Student: An arginine on one strand of this target, a 3'-5' exoribonuclease from Oxalobacteraceae, offers a positive charge to a 63-residue minibinder.

The target sequence is MTQQIFIDTEFTDFINTELISIGMVTSKGAEFYGEVPFELQACSPFVLEAVVPQLGQIEGAMFSLAELGTAMLLWLEKNREATSNVEIIYDYSTDWDLFCDVLNYRQPAWCRPKRVSNLCEADKHSFYIRERLSRHHALYDAKALKHAYAQNQKIDFRTVG

The starting binder is SEERRARIKLALLEIINAYEDAAEAGEEPPKTKDEILEWIREQAAGDPALLDKLLGMFRSRVQ

Modelled complex:
């Protein structure tokens, strides 16, 4: 049985990408969130307006980059069920690259990437409305991804075209 | 040349996505594994740090 963990990151720019924050959530609802120091001048205008105001909302979530990698590994080990393989689910390739980069590309062999696409934006939207959460926060976005993924699994199961 | 390195990374992500999409569809990929490795070596010629990074990216997603 394969366990699933949903991830999302916020980063400074699509071209010169520096990590700002990472959110992770298991199928059972365990959460991880971390922020790292970054250069404001490296941020695109969108990131300055939409992402930066979402930071600092969660107490004790600031790490150095090295501390973040250690905390992530400990959390992954703590939440790994019965030595199973774990699918790390992401919807944008940069999220997986930054996940690996924080871990110096020494992520556990049992953490396996799974890229998903074509998830329903309305399902994500309904999640943010229901939970009264802001967009462009890595933890909240990972939870929205989990929600949309679960809804899509119901559709895929029922429809074969 | 920080910008160029970033653009090479983005290009590799797109190449890997295309490889994965073809595999999921049961189709021939636009580039084989060997062709992707050759592309990586060409892009990172003379830049050992970039080579290590690109190889890590590729190996993390393609077994």
């Amino acid at each position: 049985m394969t366990q699933q963990i949903f991830i999302d990151t916020e980063f400074t720019d699509f071209i010169n990408t520096e990590l700002i924050s990472i959110g992770m959530v298991t199928s059972k609802g365990a959460e991880f969130y971390g922020e790292v120091p970054f250069e404001l001048q490296a941020c695109s205008p969108f990131v300055l307006e939409a992402v930066v105001p979402q930071l600092g909302q969660i107490e004790g979530a600031m790490f150095s980059l090295a501390e973040l990698g250690t905390a992530m590994l400990l959390w992954l080990e703590k939440n790994r069920e019965a030595t199973s393989n774990v699918e790390i689910i992401y919807d944008y390739s940069t999220d997986w690259d930054l996940f690996c980069d924080v871990l110096n590309y020494r992520q556990p062999a049992w953490c396996r990437p799974k890229r998903v696409s074509n998830l329903c934006e309305a399902d994500k939207h309904s999640f943010y409305i229901r939970e009264r959460l802001s967009r462009h926060h890595a933890l909240y976005d990972a939870k929205a991804l989990k929600h949309a993924y679960a809804q899509n699994q119901k559709i895929d199961f029922r429809t074969v075209g | 040349s920080e910008e160029r390195r970033a653009r090479i990374k983005l290009a590799l992500l797109e190449i890997i996505n295309a490889y994965e999409d073809a595999a999921e569809a049961g189709e021939e990929p636009p580039k084989t594994k060997d062709e992707i490795l050759e592309w990586i070596r060409e892009q990172a010629a003379g830049d050992p740090a970039l080579l290590d990074k690109l190889l890590g990216m590729f190996r993390s997603r393609v077994q």

How do they meet?

Tutor: Every structure and change in binding here is computed, not measured. The binder's first helix runs past the target's Ile15, Ser93 and that arginine, Arg115. Its third helix meets the target's Trp96, Asp101 and Tyr105. Each mutant of the binder is compared with the working design, the best so far.

Student: Does Lys9Asn make the binder bind better?

Tutor: No, predicted binding is far worse, and no reliable bound arrangement emerges. Lys9, in the first helix, has no stable contact to lose, so contacts don't explain this. Its charge may matter at a distance, or asparagine may weaken the helix.

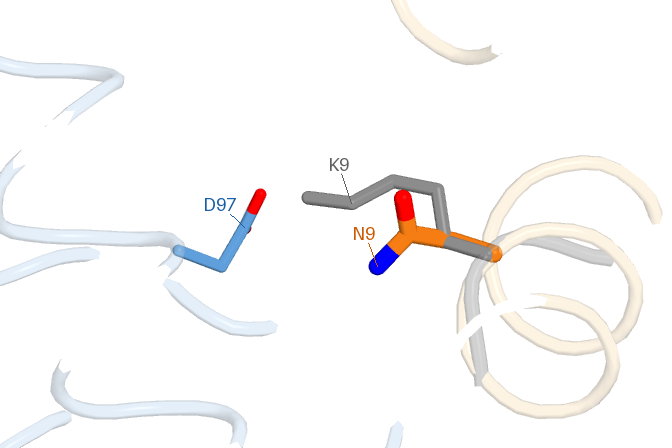
Lys9Asn overlaid on the earlier pose near the target's Asp97, with the old side chain gray, the new one orange and target residues blue. Only one of the repeated predictions is pictured each time, with dashes for its possible hydrogen bonds; the description keeps to bonds found in a majority of the models.

Student: Is Leu10Asn harmful or helpful to the complex?

Tutor: Harmful, by prediction. Leu10 rests against the target's Ile15, while asparagine only grazes the target's Phe14. The binder's Ser60 also loses its packing against Tyr105. A polar amide is probably a poor partner for this greasy loop.

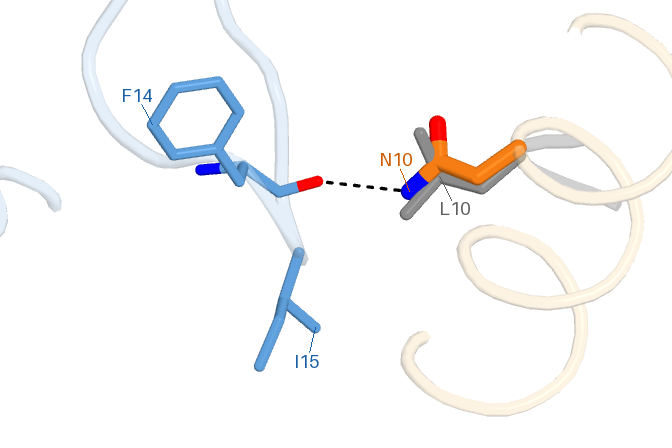
Leu10Asn with the target's Phe14 and Ile15.

Student: Does Lys9His leave binding unchanged?

Tutor: No, computed binding falls sharply, again without a dependable pose. Histidine, like asparagine, is shorter than lysine, mostly uncharged and less inclined to form a helix. Any of these could be responsible.

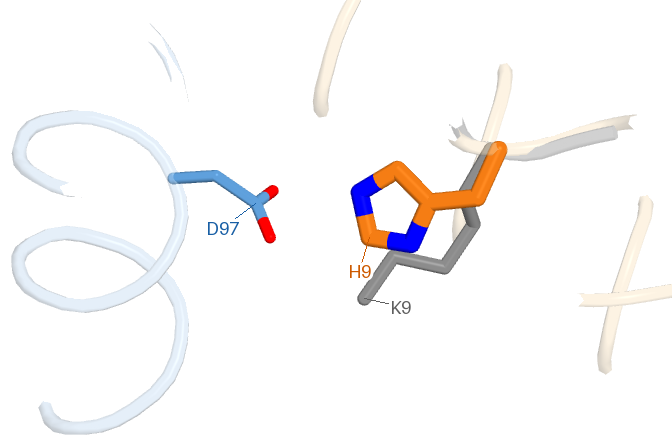
Lys9His overlaid on the earlier pose near the target's Asp97.

Student: If we introduce Leu13Val, should the binder improve?

Tutor: No, expect a steep decline. Leu13, in the first helix, lies against Ser93 on a target helix, and with valine the binder cannot be placed with confidence. Valine is still hydrophobic, but it is shorter and branches next to the backbone, so it may both fall short and strain the helix.

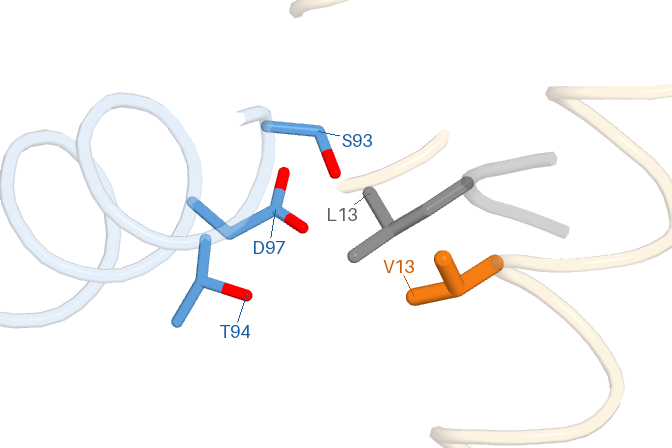
Leu13Val with the target's Ser93, Thr94 and Asp97.

Student: True or false: Glu20Lys changes binding very little.

Tutor: False; predicted binding deteriorates greatly. Glu20, further along the first helix, forms a salt bridge with the target's Arg115, and the mutant has no trustworthy pose. Reversing the charge presumably turns attraction into repulsion.

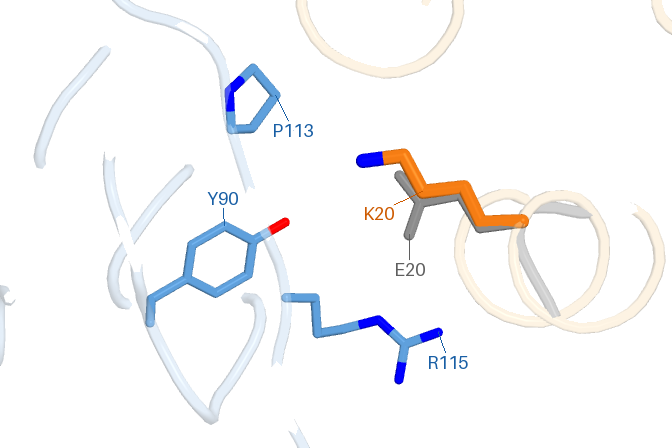
Glu20Lys overlaid on the earlier pose near the target's Tyr90, Pro113 and Arg115.

Student: Is the Lys53Gln mutant a stronger binder than the working design?

Tutor: No, it is modelled as much weaker. Lys53, in the third helix, pairs with the target's Asp101 and leans on Tyr105. Glutamine cannot form a salt bridge, which may be why the mutant finds no convincing placement.

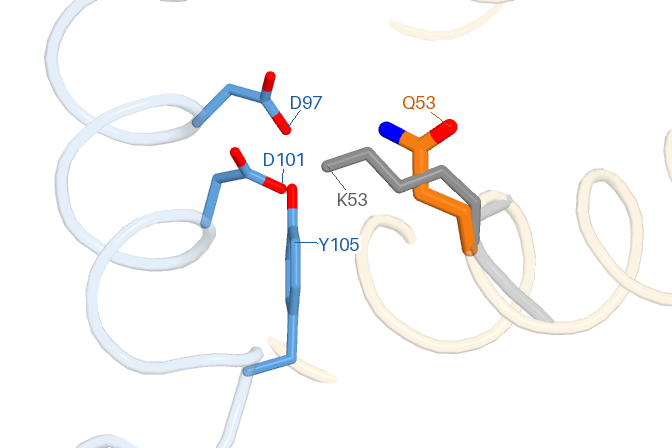
Lys53Gln overlaid on the earlier pose near the target's Asp97, Asp101 and Tyr105.

Student: Does Glu20Asp improve binding?

Tutor: No, it is predicted to bind far worse. Glutamate's salt bridge to the target's Arg115 gives way to an uncertain pose, although the charge is kept. Aspartate is one carbon shorter, so together with the lysine mutant this suggests the position needs reach as well as negative charge.

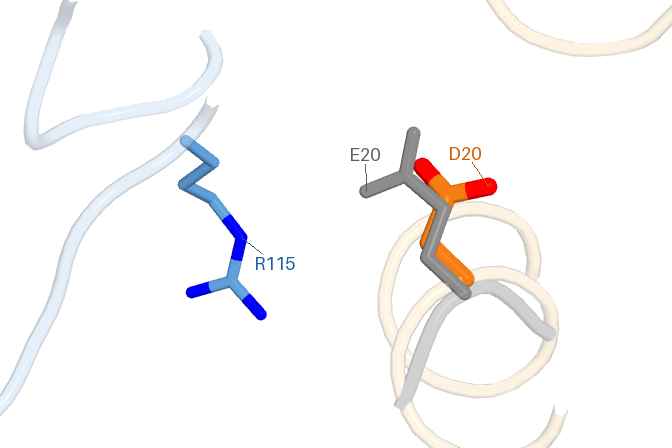
Glu20Asp with the target's Arg115.

Student: Is Asn17Asp harmful or helpful?

Tutor: Helpful, with a large predicted gain, and it becomes the working design. Asn17, in the first helix, already packs against the target's Arg115 and hydrogen-bonds to it, including through the backbone. Aspartate keeps the packing and the backbone bond, forms a salt bridge with Arg115, and adds a hydrogen bond to the target's Ser93. Nearly the same shape now carries a complementary charge, which seems to outweigh the packing that the binder's Lys53 and Met57 lose against Tyr105.

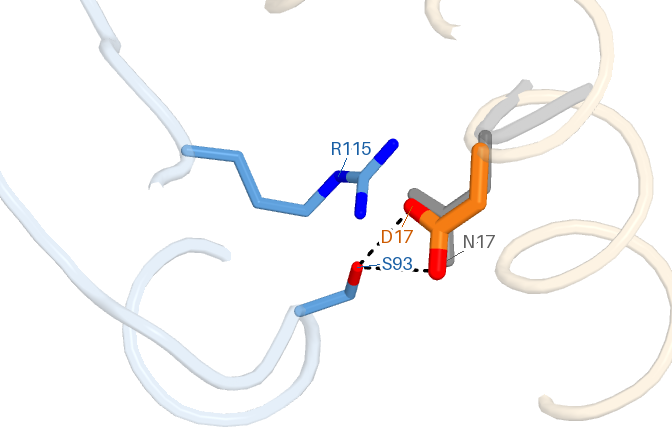
Asn17Asp with the target's Ser93 and Arg115.

Student: Does Lys53Leu leave binding unchanged?

Tutor: No, predicted binding goes down. In the new working design, Lys53 forms salt bridges with the target's Asp97 and Asp101, whereas leucine makes no lasting contact. Elsewhere, the binder's Lys9 pairs with Asp97 and Met57 returns to Tyr105, while Ala6 leaves the target's Asn16. These shifts apparently cannot replace a positive charge facing the acidic helix.

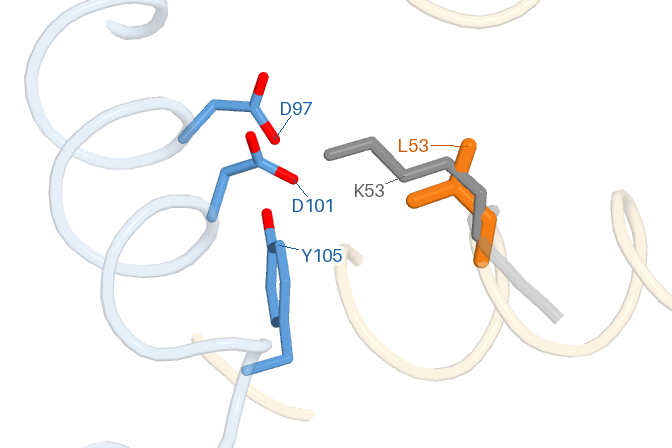
Lys53Leu with the target's Asp97, Asp101 and Tyr105.

Student: Should we expect an improvement from Ala6Val?

Tutor: No, expect a large decline. Ala6, early in the first helix, nestles against the target's Ile15 and Asn16. Valine keeps only Ile15, and the binder's neighbouring Arg7 loses its own contact with that residue. The extra bulk probably stops the helix from sitting close to the loop.

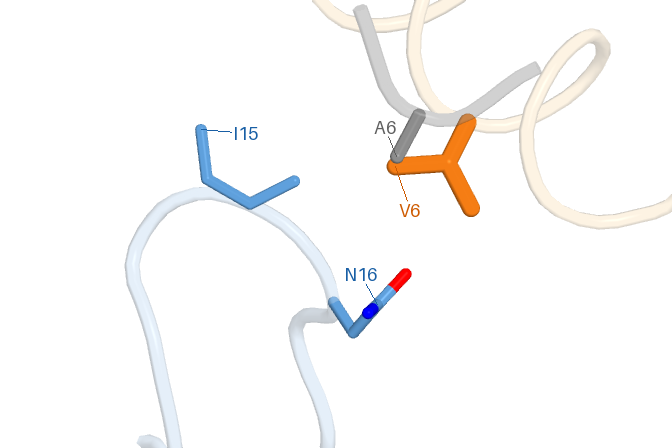
Ala6Val with the target's Ile15 and Asn16.

Student: True or false: Asp21Trp makes little difference to binding.

Tutor: False; computed binding is far poorer. Asp21, a helical turn beyond Asp17, also forms a salt bridge with the target's Arg115. Tryptophan finds no consistent partner, and Asp17 loses its backbone hydrogen bond to the arginine. In the binder's third helix, Lys53 gains packing and a hydrogen bond with Tyr105, and Met57 packs against Asp97, but disturbing the acidic cluster seems to cost much more.

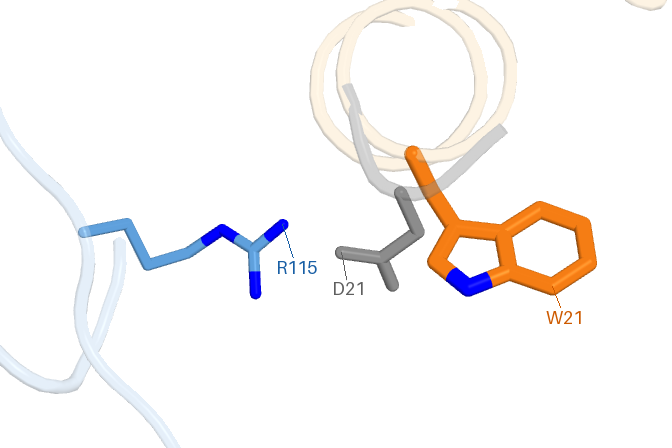
Asp21Trp with the target's Arg115.

Student: Is the Met57Arg mutant a stronger binder than the working design?

Tutor: No, it is predicted to be much weaker. Met57, in the third helix, only brushes the target's Asp97 and Tyr105. Arginine packs against Asp97 and forms a salt bridge with it, which looks favorable, so the contacts don't account for the result. It might compete with the binder's Lys53 for that aspartate, but that is a guess.

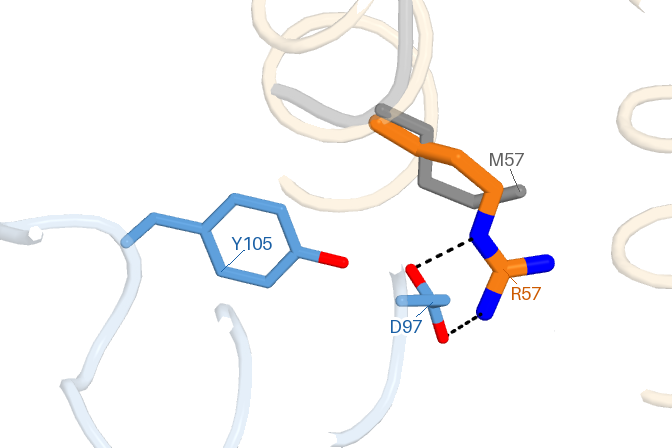
Met57Arg with the target's Asp97 and Tyr105.

Student: Does Gly56Asn make the binder bind better?

Tutor: Yes, predicted binding goes up, and this mutation joins Asn17Asp in the working design. Gly56, in the third helix, has no side chain and scarcely reaches the target's Tyr105. Asparagine packs against that tyrosine, probably filling an empty space. Replacing a flexible glycine may also steady the helix.

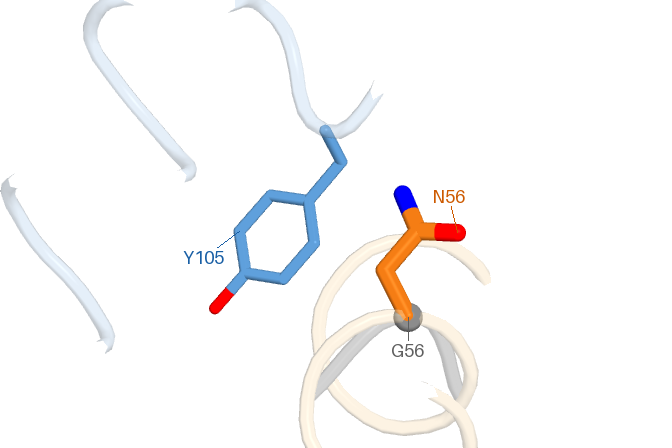
Gly56Asn with the target's Tyr105.

Student: In this working design, is Lys53Gln harmful or helpful?

Tutor: Harmful, though the predicted loss is smaller than it was in the starting design. Lysine's salt bridges to the target's Asp97 and Asp101 disappear, and glutamine holds no contact in their place. Neither a polar nor a greasy neutral residue substitutes here, which points to the charge.

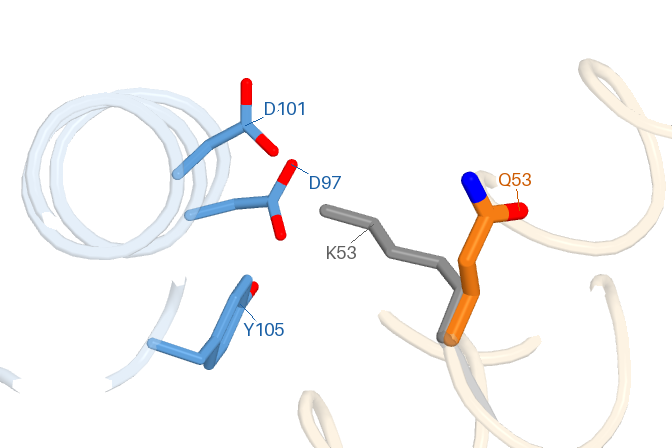
Lys53Gln with the target's Asp97, Asp101 and Tyr105.

Student: Does Glu2Asn leave binding unchanged?

Tutor: Yes, it is essentially unchanged in the prediction. Glu2, at the start of the first helix, makes only glancing contact with the target's Asn16, and asparagine does the same. The charge seems to contribute little.

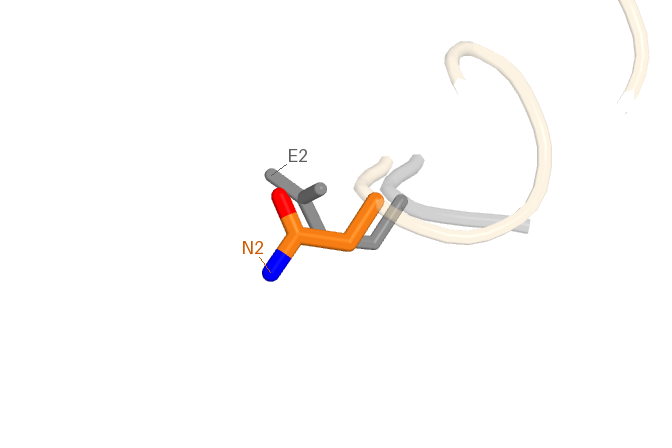
Glu2Asn, with no target residue close enough to draw.

Student: If we introduce Glu2Ala, should the binder improve?

Tutor: No, expect no meaningful change. Alanine skims the target's Asn16 just as glutamate does, which suggests that this position lies too far out for its side chain to matter much.

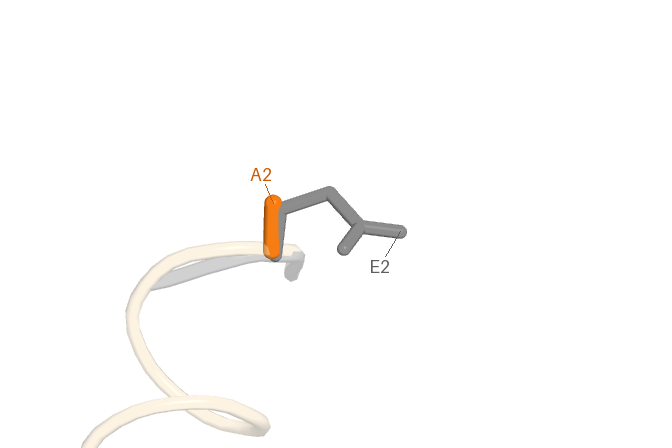
Glu2Ala, with no target residue near enough to show.

Student: Which design comes out best?

Tutor: The one carrying Asn17Asp and Gly56Asn. It is predicted to bind far better than the starting design, and its interface is modelled with confidence.

Its sequence is SEERRARIKLALLEIIDAYEDAAEAGEEPPKTKDEILEWIREQAAGDPALLDKLLNMFRSRVQ

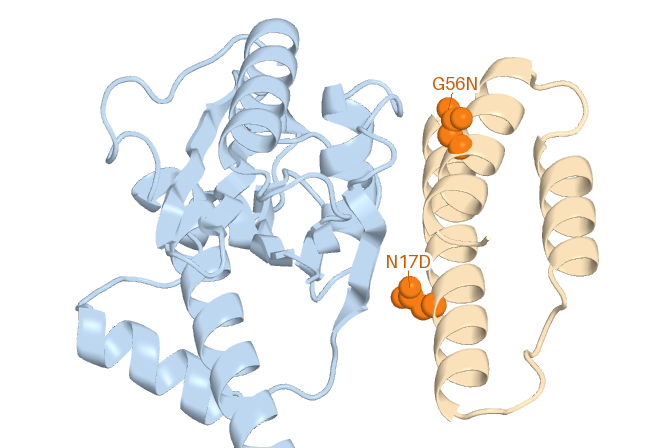
The whole final complex, with the target pale blue, the binder pale orange and the side chains that differ from the start as orange spheres.

Student: So what does this target want from a binder?

Tutor: The predictions favor charges matched to the target's own. Its Arg115 wants an acidic cluster, supplied by the binder's Asp17, Glu20 and Asp21, with glutamate's length at position 20. Its Asp97 and Asp101 want a positive partner, supplied by Lys53.

They also favor close fits: the binder's small Ala6 and hydrophobic Leu10 by the Ile15 loop, Leu13 against Ser93, and Asn56 against Tyr105. The binder's Ser60 and Arg61 pack against the target's Trp96 and add hydrogen bonds, though no mutant tests them.

The predictions argue against neutralizing Lys53, shortening or reversing Glu20, and putting valine at 6 or 13, asparagine at 10 or tryptophan at 21. They also favor keeping Lys9 and Met57 despite their sparse contacts, since a new salt bridge at 57 comes with much weaker modelled binding. Position 2 tolerates either replacement tried, with no expected gain.